The target, an HTH cro/C1-type domain-containing protein, has the sequence: MQIRPIHTDQDYRAALKQVSVLFDNEPEPGTPEGDYFDVMITLIEAYEARQFPVDLPNPIEAIKFRMEQSGLSAADLAPAIGRTNRVYEVLNGKRALTLPMIWKLHQLFGIPAQSLIKPGKSV

The starting binder, an antibody Fv, has the sequence: VH: EVQLLESGGGLVQPGGSLRLSCAASGFISDFDLLSWVRQAPGKGLEWVSSILVSSGRTYYADSVKGRFTISRDNSKNTLYLQMNSLRAEDTAVYYCARLNFDDESDDKDPHVWGQGTTVTVSS VL: QAVLTQPASLSASPGASASLTCTLRSGLSIGGLTVYWYQQKPGSPPQYLLRYFTDSDKQQGSGVPSRFSGSKDASANAGILLISGLQSEDEADYYCMIIYNAEEVFGGGTKLTVL

The site is largely helical and centres on two stretches of the target, S70 to R86 and P100 to A113. The heavy chain covers the first and reaches into the second, where the light chain sits. Binder residues are marked heavy or light, and unmarked residues belong to the target. Numbering is sequential along each chain and follows no antibody scheme. Nothing here is measured in the laboratory: the structures and all effects on binding are computed.

Round 1 changes F to M at light position 53, in CDR-L2, and the modelled interface improves greatly. Both side chains rest against W103, while elsewhere light N101 gains a hydrogen bond to the G110 backbone. Flexible methionine may fit the indole more easily than a rigid ring does, although the contacts alone do not explain so large a gain. This variant becomes the working design.

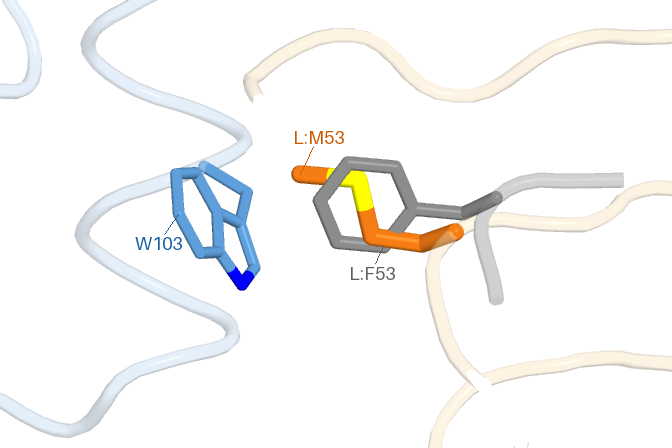
F to M at light position 53 beside W103, with the old side chain in gray, the new one in orange and the target in blue. These views use one predicted model apiece and draw its polar contacts as dashes; some don't hold up in repeat predictions, and the text doesn't count them.

In round 2, R to V at heavy position 57, in CDR-H2, makes the modelled interface deteriorate. Arginine lies along L72 and D76, forms a salt bridge with D76 and donates a hydrogen bond to the G71 backbone. Valine only grazes L72, and nearby heavy S55 loses its hydrogen bond to D76. A short, nonpolar side chain apparently cannot sustain this polar network, so the working design keeps arginine.

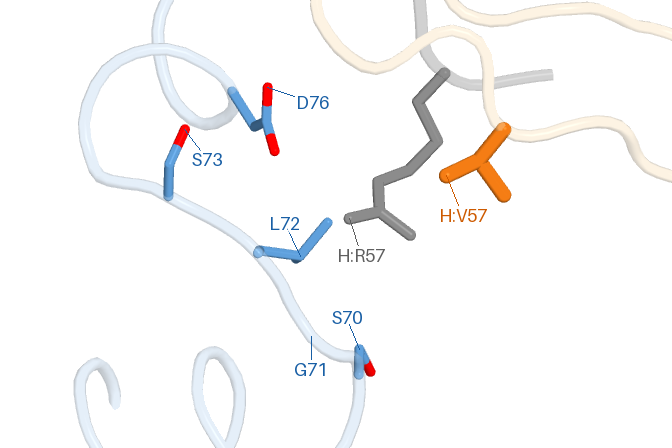
R to V at heavy position 57, with G71, L72 and D76.

Round 3 combines F to Q at heavy position 31, in CDR-H1, with G to L at light position 32, in CDR-L1. The modelled interface improves. Glutamine preserves the contacts with P79 and G82 and adds a hydrogen bond to the P79 backbone, which phenylalanine's ring cannot supply. Leucine settles against W103 and A113, where glycine offers almost no contact. Heavy L52 loses touch with F109. Either the new bond or the added hydrophobic contact could account for the gain, and both changes are carried forward.

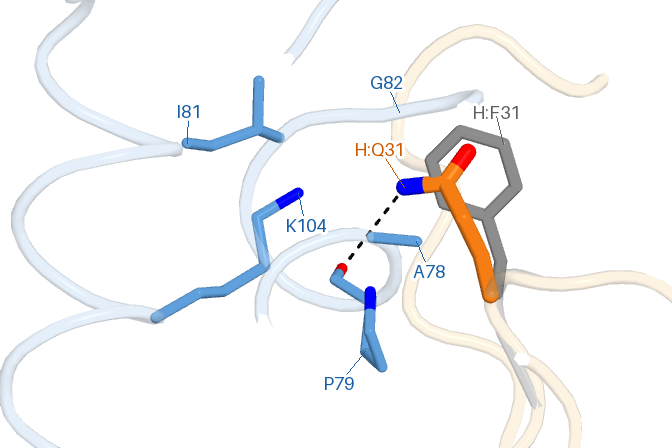
F to Q at heavy position 31 near P79 and G82, with the old binder laid onto the new pose.

With S to G at heavy position 55 in round 4, the modelled interface deteriorates. This CDR-H2 serine sits against A75 and D76 and hydrogen-bonds to the aspartate, whereas glycine scarcely reaches either. New contacts from heavy L52 to P79 and F109 do not seem to make up for the missing side chain. Serine stays.

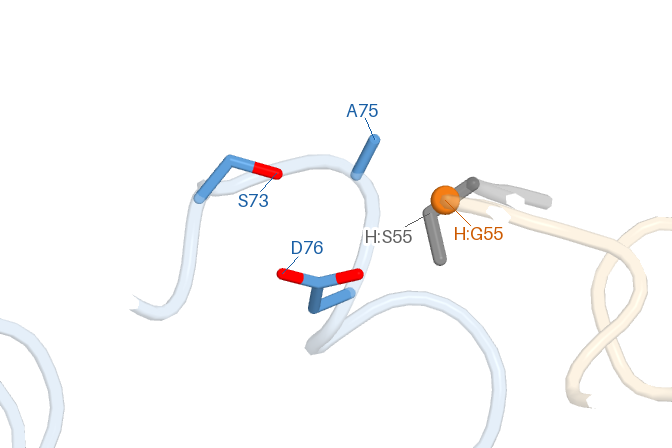
S to G at heavy position 55, with S73, A75 and D76.

Round 5 pairs Y to L at light position 36, in CDR-L1, with I to S at light position 99, in CDR-L3, and the modelled interface deteriorates sharply. Neither residue at light position 36 holds a lasting contact with the target. Light S99 touches Q107 and bonds to it through its own backbone, where isoleucine only brushes Q107 and L108, but light A102 loses its backbone hydrogen bond with Q107. The smaller side chains may support the loops less well. Their effects cannot be separated, and both are dropped.

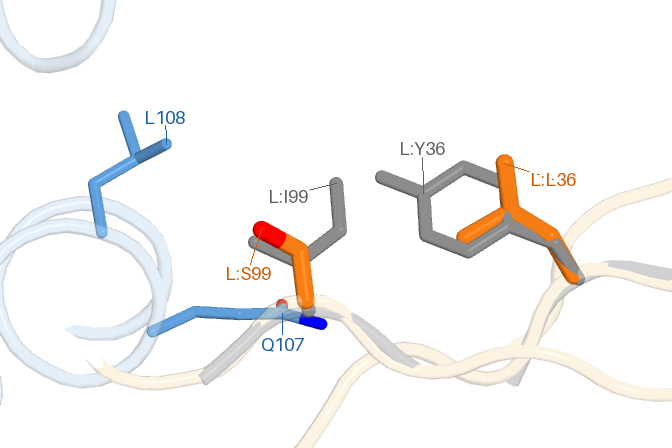
I to S at light position 99 and Y to L at light position 36, with Q107 and L108.

Round 6 tries S to R at heavy position 55; the modelled interface deteriorates. Arginine still lies against A75 and D76, but its hydrogen bond goes to S73 instead of D76. Together with the glycine result, this suggests that the small hydroxyl's bond to D76 matters more than simply filling the space. The change is not kept.

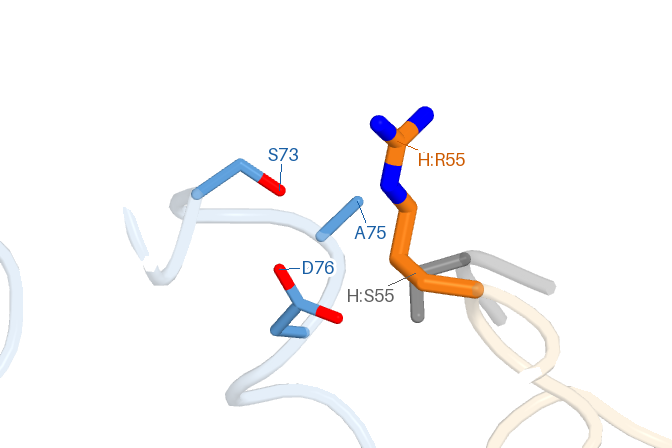
S to R at heavy position 55, with S73, A75 and D76.

In round 7, T to S at light position 34, in CDR-L1, leaves the modelled interface about the same. Threonine hydrogen-bonds to Q107 through both backbone and side chain, and serine retains only the backbone bond. The side-chain bond therefore seems to contribute little. With nothing gained, threonine remains.

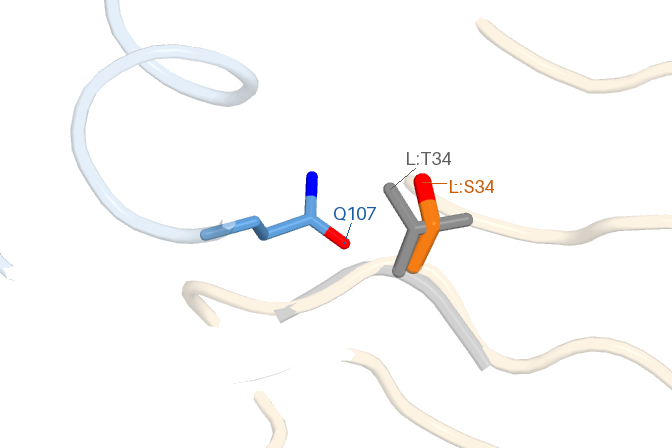
T to S at light position 34, with Q107.

Round 8 changes S to R at light position 56, in CDR-L2, and the modelled interface holds steady. Serine has no persistent partner on the target, while arginine touches D24 and bonds to it through the binder's backbone. These contacts lie outside the main site, where exposure to water may limit their value. The working design keeps serine.

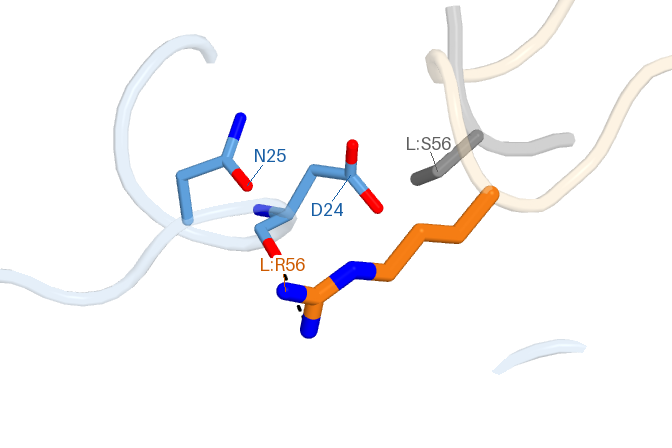
S to R at light position 56, with D24 and N25.

Round 9 brings together R to I at heavy position 57 and Y to N at light position 100, in CDR-L3. The modelled interface deteriorates. Isoleucine, like valine, gives up the bonds to G71 and D76 and only skims L72. Asparagine loses the tyrosine's contacts with H106 and G110 and makes little contact with Q107. The binder also shifts on the target, and heavy Q31 loses its bond to P79. Either change could be responsible, and neither is retained.

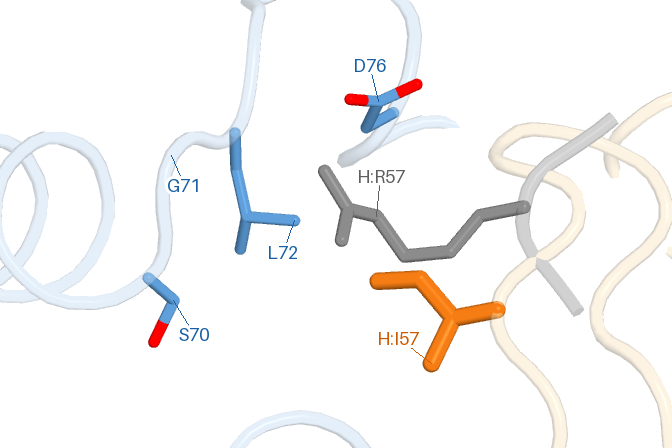
R to I at heavy position 57, with G71, L72 and D76.

When round 10 combines L to M at heavy position 52, in CDR-H2, with I to T at light position 99, the modelled interface deteriorates severely. Methionine extends leucine's contact with D76 to P79 and F109, and threonine, like isoleucine, just brushes Q107 and L108. As in round 5, however, light A102 loses its backbone bond with Q107. Both rounds put a polar residue at light position 99, hinting that isoleucine helps shape CDR-L3, though neither isolates that change. The pair is discarded.

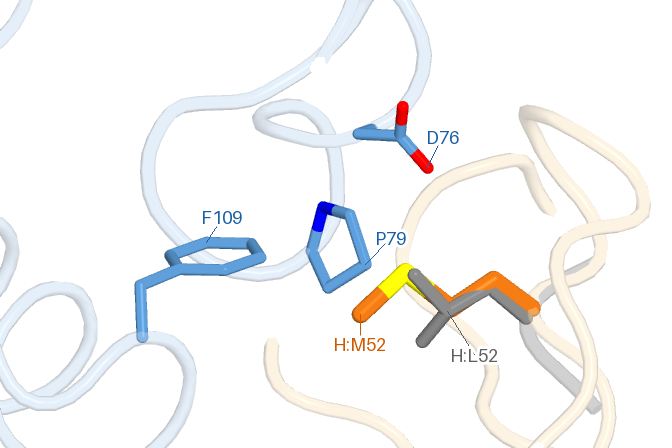
L to M at heavy position 52, with D76, P79 and F109.

Round 11 changes R to K at heavy position 57, causing a large deterioration in the modelled interface. Lysine keeps the positive charge and still lies along L72 and D76, yet forms neither the salt bridge nor the bond to G71. Heavy Q31 also loses its bond to P79. The broad guanidinium group of arginine, able to donate hydrogen bonds in several directions, probably suits this spot better than a single amine. The contacts leave unclear why the loss is larger than with valine. Arginine stays.

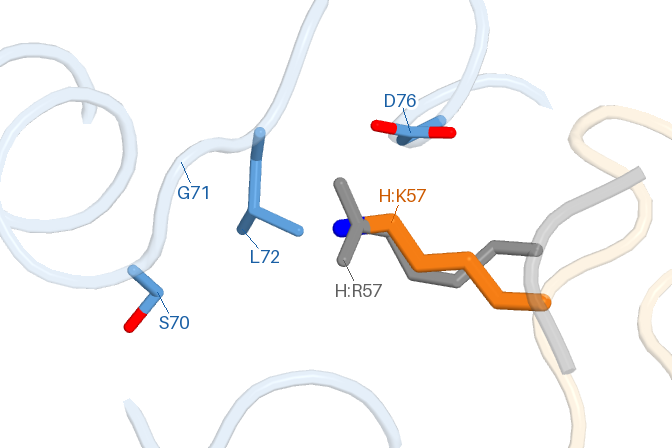
R to K at heavy position 57, with G71, L72 and D76.

After S to Y at heavy position 54, in CDR-H2, the modelled interface deteriorates in round 12. Serine's hydrogen bond to the A75 backbone gives way to contacts with A75 and A78 and a hydrogen bond to T84. Heavy Q31 gains a bond to the A78 backbone. These additions appear to be worth less than serine's close polar fit, and tyrosine is set aside.

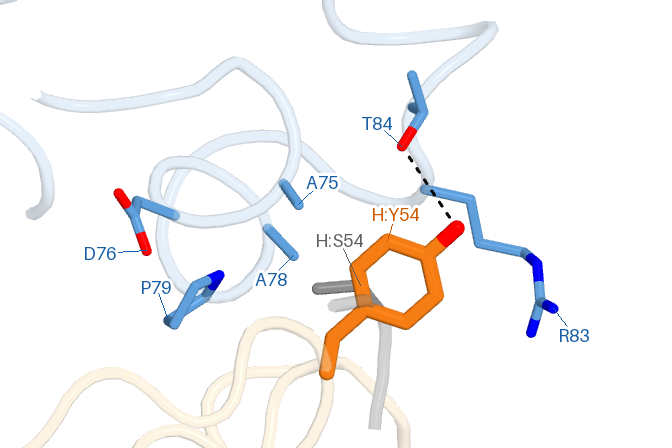
S to Y at heavy position 54, with A75, A78 and T84.

Round 13 tries S to M at heavy position 54, and again the modelled interface deteriorates. Methionine likewise leans on A75 and A78 without bonding to the A75 backbone. An aromatic and a flexible replacement both fall short, which points to the lost bond or the added bulk as the likely cause. Serine is retained.

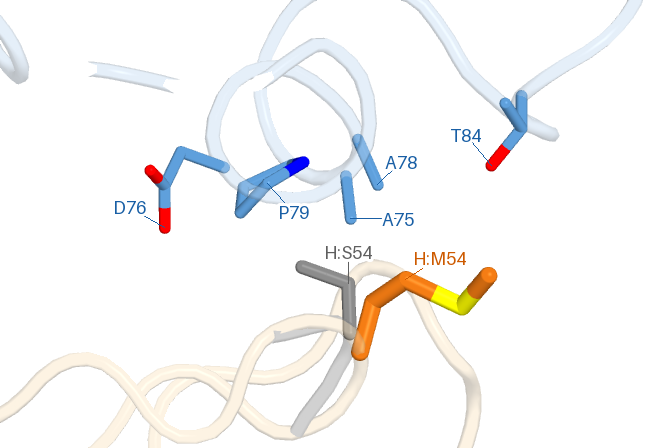
S to M at heavy position 54, with A75 and A78.

In round 14, N to R at light position 101, in CDR-L3, leaves the modelled interface essentially unchanged. Arginine loses asparagine's hydrogen bond to the G110 backbone and brings a like charge near R66. The backbone-to-backbone bond with Q107 survives, which may be why the swap is tolerated. The working design keeps asparagine.

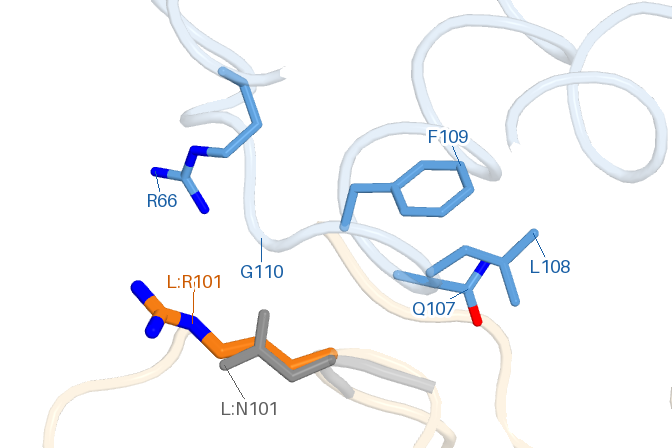
N to R at light position 101, with R66, Q107 and G110.

Round 15 changes S to T at light position 56, with no appreciable effect on the modelled interface. Neither residue engages the target consistently. As in round 8, the position seems too peripheral to matter much, and serine remains.

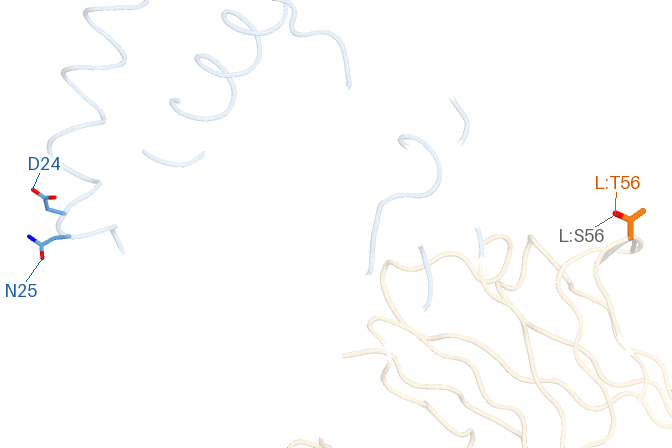
S to T at light position 56, with D24 and N25.

Round 16 changes L to Y at light position 33, in CDR-L1, and the modelled interface improves. Leucine touches only Q107, whereas tyrosine spans H106 and Q107 and hydrogen-bonds to H106. Light I99 now rests firmly against Q107 and L108, although light Y100 loses contact with G110. A flat ring tipped with a hydroxyl plausibly suits these polar neighbours by offering both surface and a bonding partner. The change is kept.

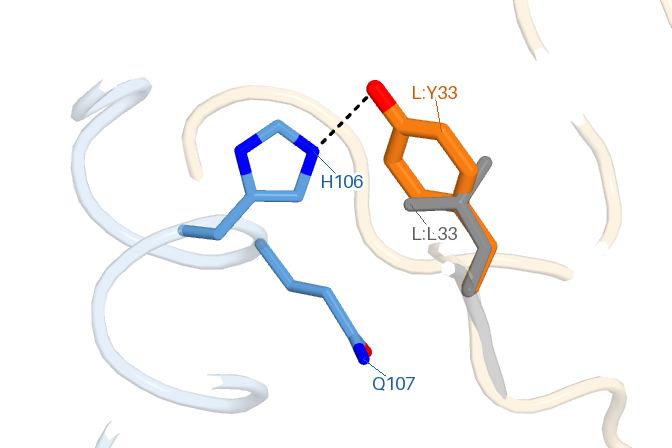
L to Y at light position 33 near H106 and Q107, with the old binder laid onto the new pose.

This variant ranks highest in the series. It carries F to Q at heavy position 31, G to L at light position 32, L to Y at light position 33 and F to M at light position 53. Its interface is predicted with confidence and is far better than that modelled for the start.

Its sequence is: VH: EVQLLESGGGLVQPGGSLRLSCAASGFISDQDLLSWVRQAPGKGLEWVSSILVSSGRTYYADSVKGRFTISRDNSKNTLYLQMNSLRAEDTAVYYCARLNFDDESDDKDPHVWGQGTTVTVSS VL: QAVLTQPASLSASPGASASLTCTLRSGLSIGLYTVYWYQQKPGSPPQYLLRYMTDSDKQQGSGVPSRFSGSKDASANAGILLISGLQSEDEADYYCMIIYNAEEVFGGGTKLTVL

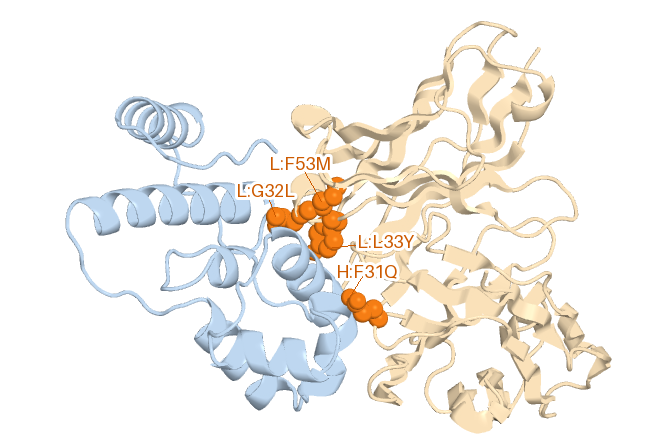
The whole final complex, with the target in pale blue, the binder in pale orange and the side chains that differ from the start as orange spheres.

Around G71, A75 and D76, the predictions favor precise polar contacts: arginine at heavy position 57 and small serines at heavy positions 54 and 55. Around W103 they favor nonaromatic hydrophobic side chains, with methionine at light position 53 and leucine at light position 32. That leucine is supported only jointly with heavy Q31, which bonds to the P79 backbone. At H106 and Q107 they favor tyrosine at light position 33, alongside backbone bonds from light N101 and A102. Heavy F101 against P79, K104 and L108, and salt bridges from heavy D103 to K104 and heavy E104 to R86, also feature in the modelled interface, though no round tests them.

The changes tried at light positions 34, 56 and 101 make little predicted difference. The predictions argue against bulk at heavy positions 54 and 55, glycine at heavy position 55, and replacing heavy R57, even with lysine. Less certainly, since the evidence comes from paired changes, they also argue against a small polar residue in place of the hydrophobic light I99.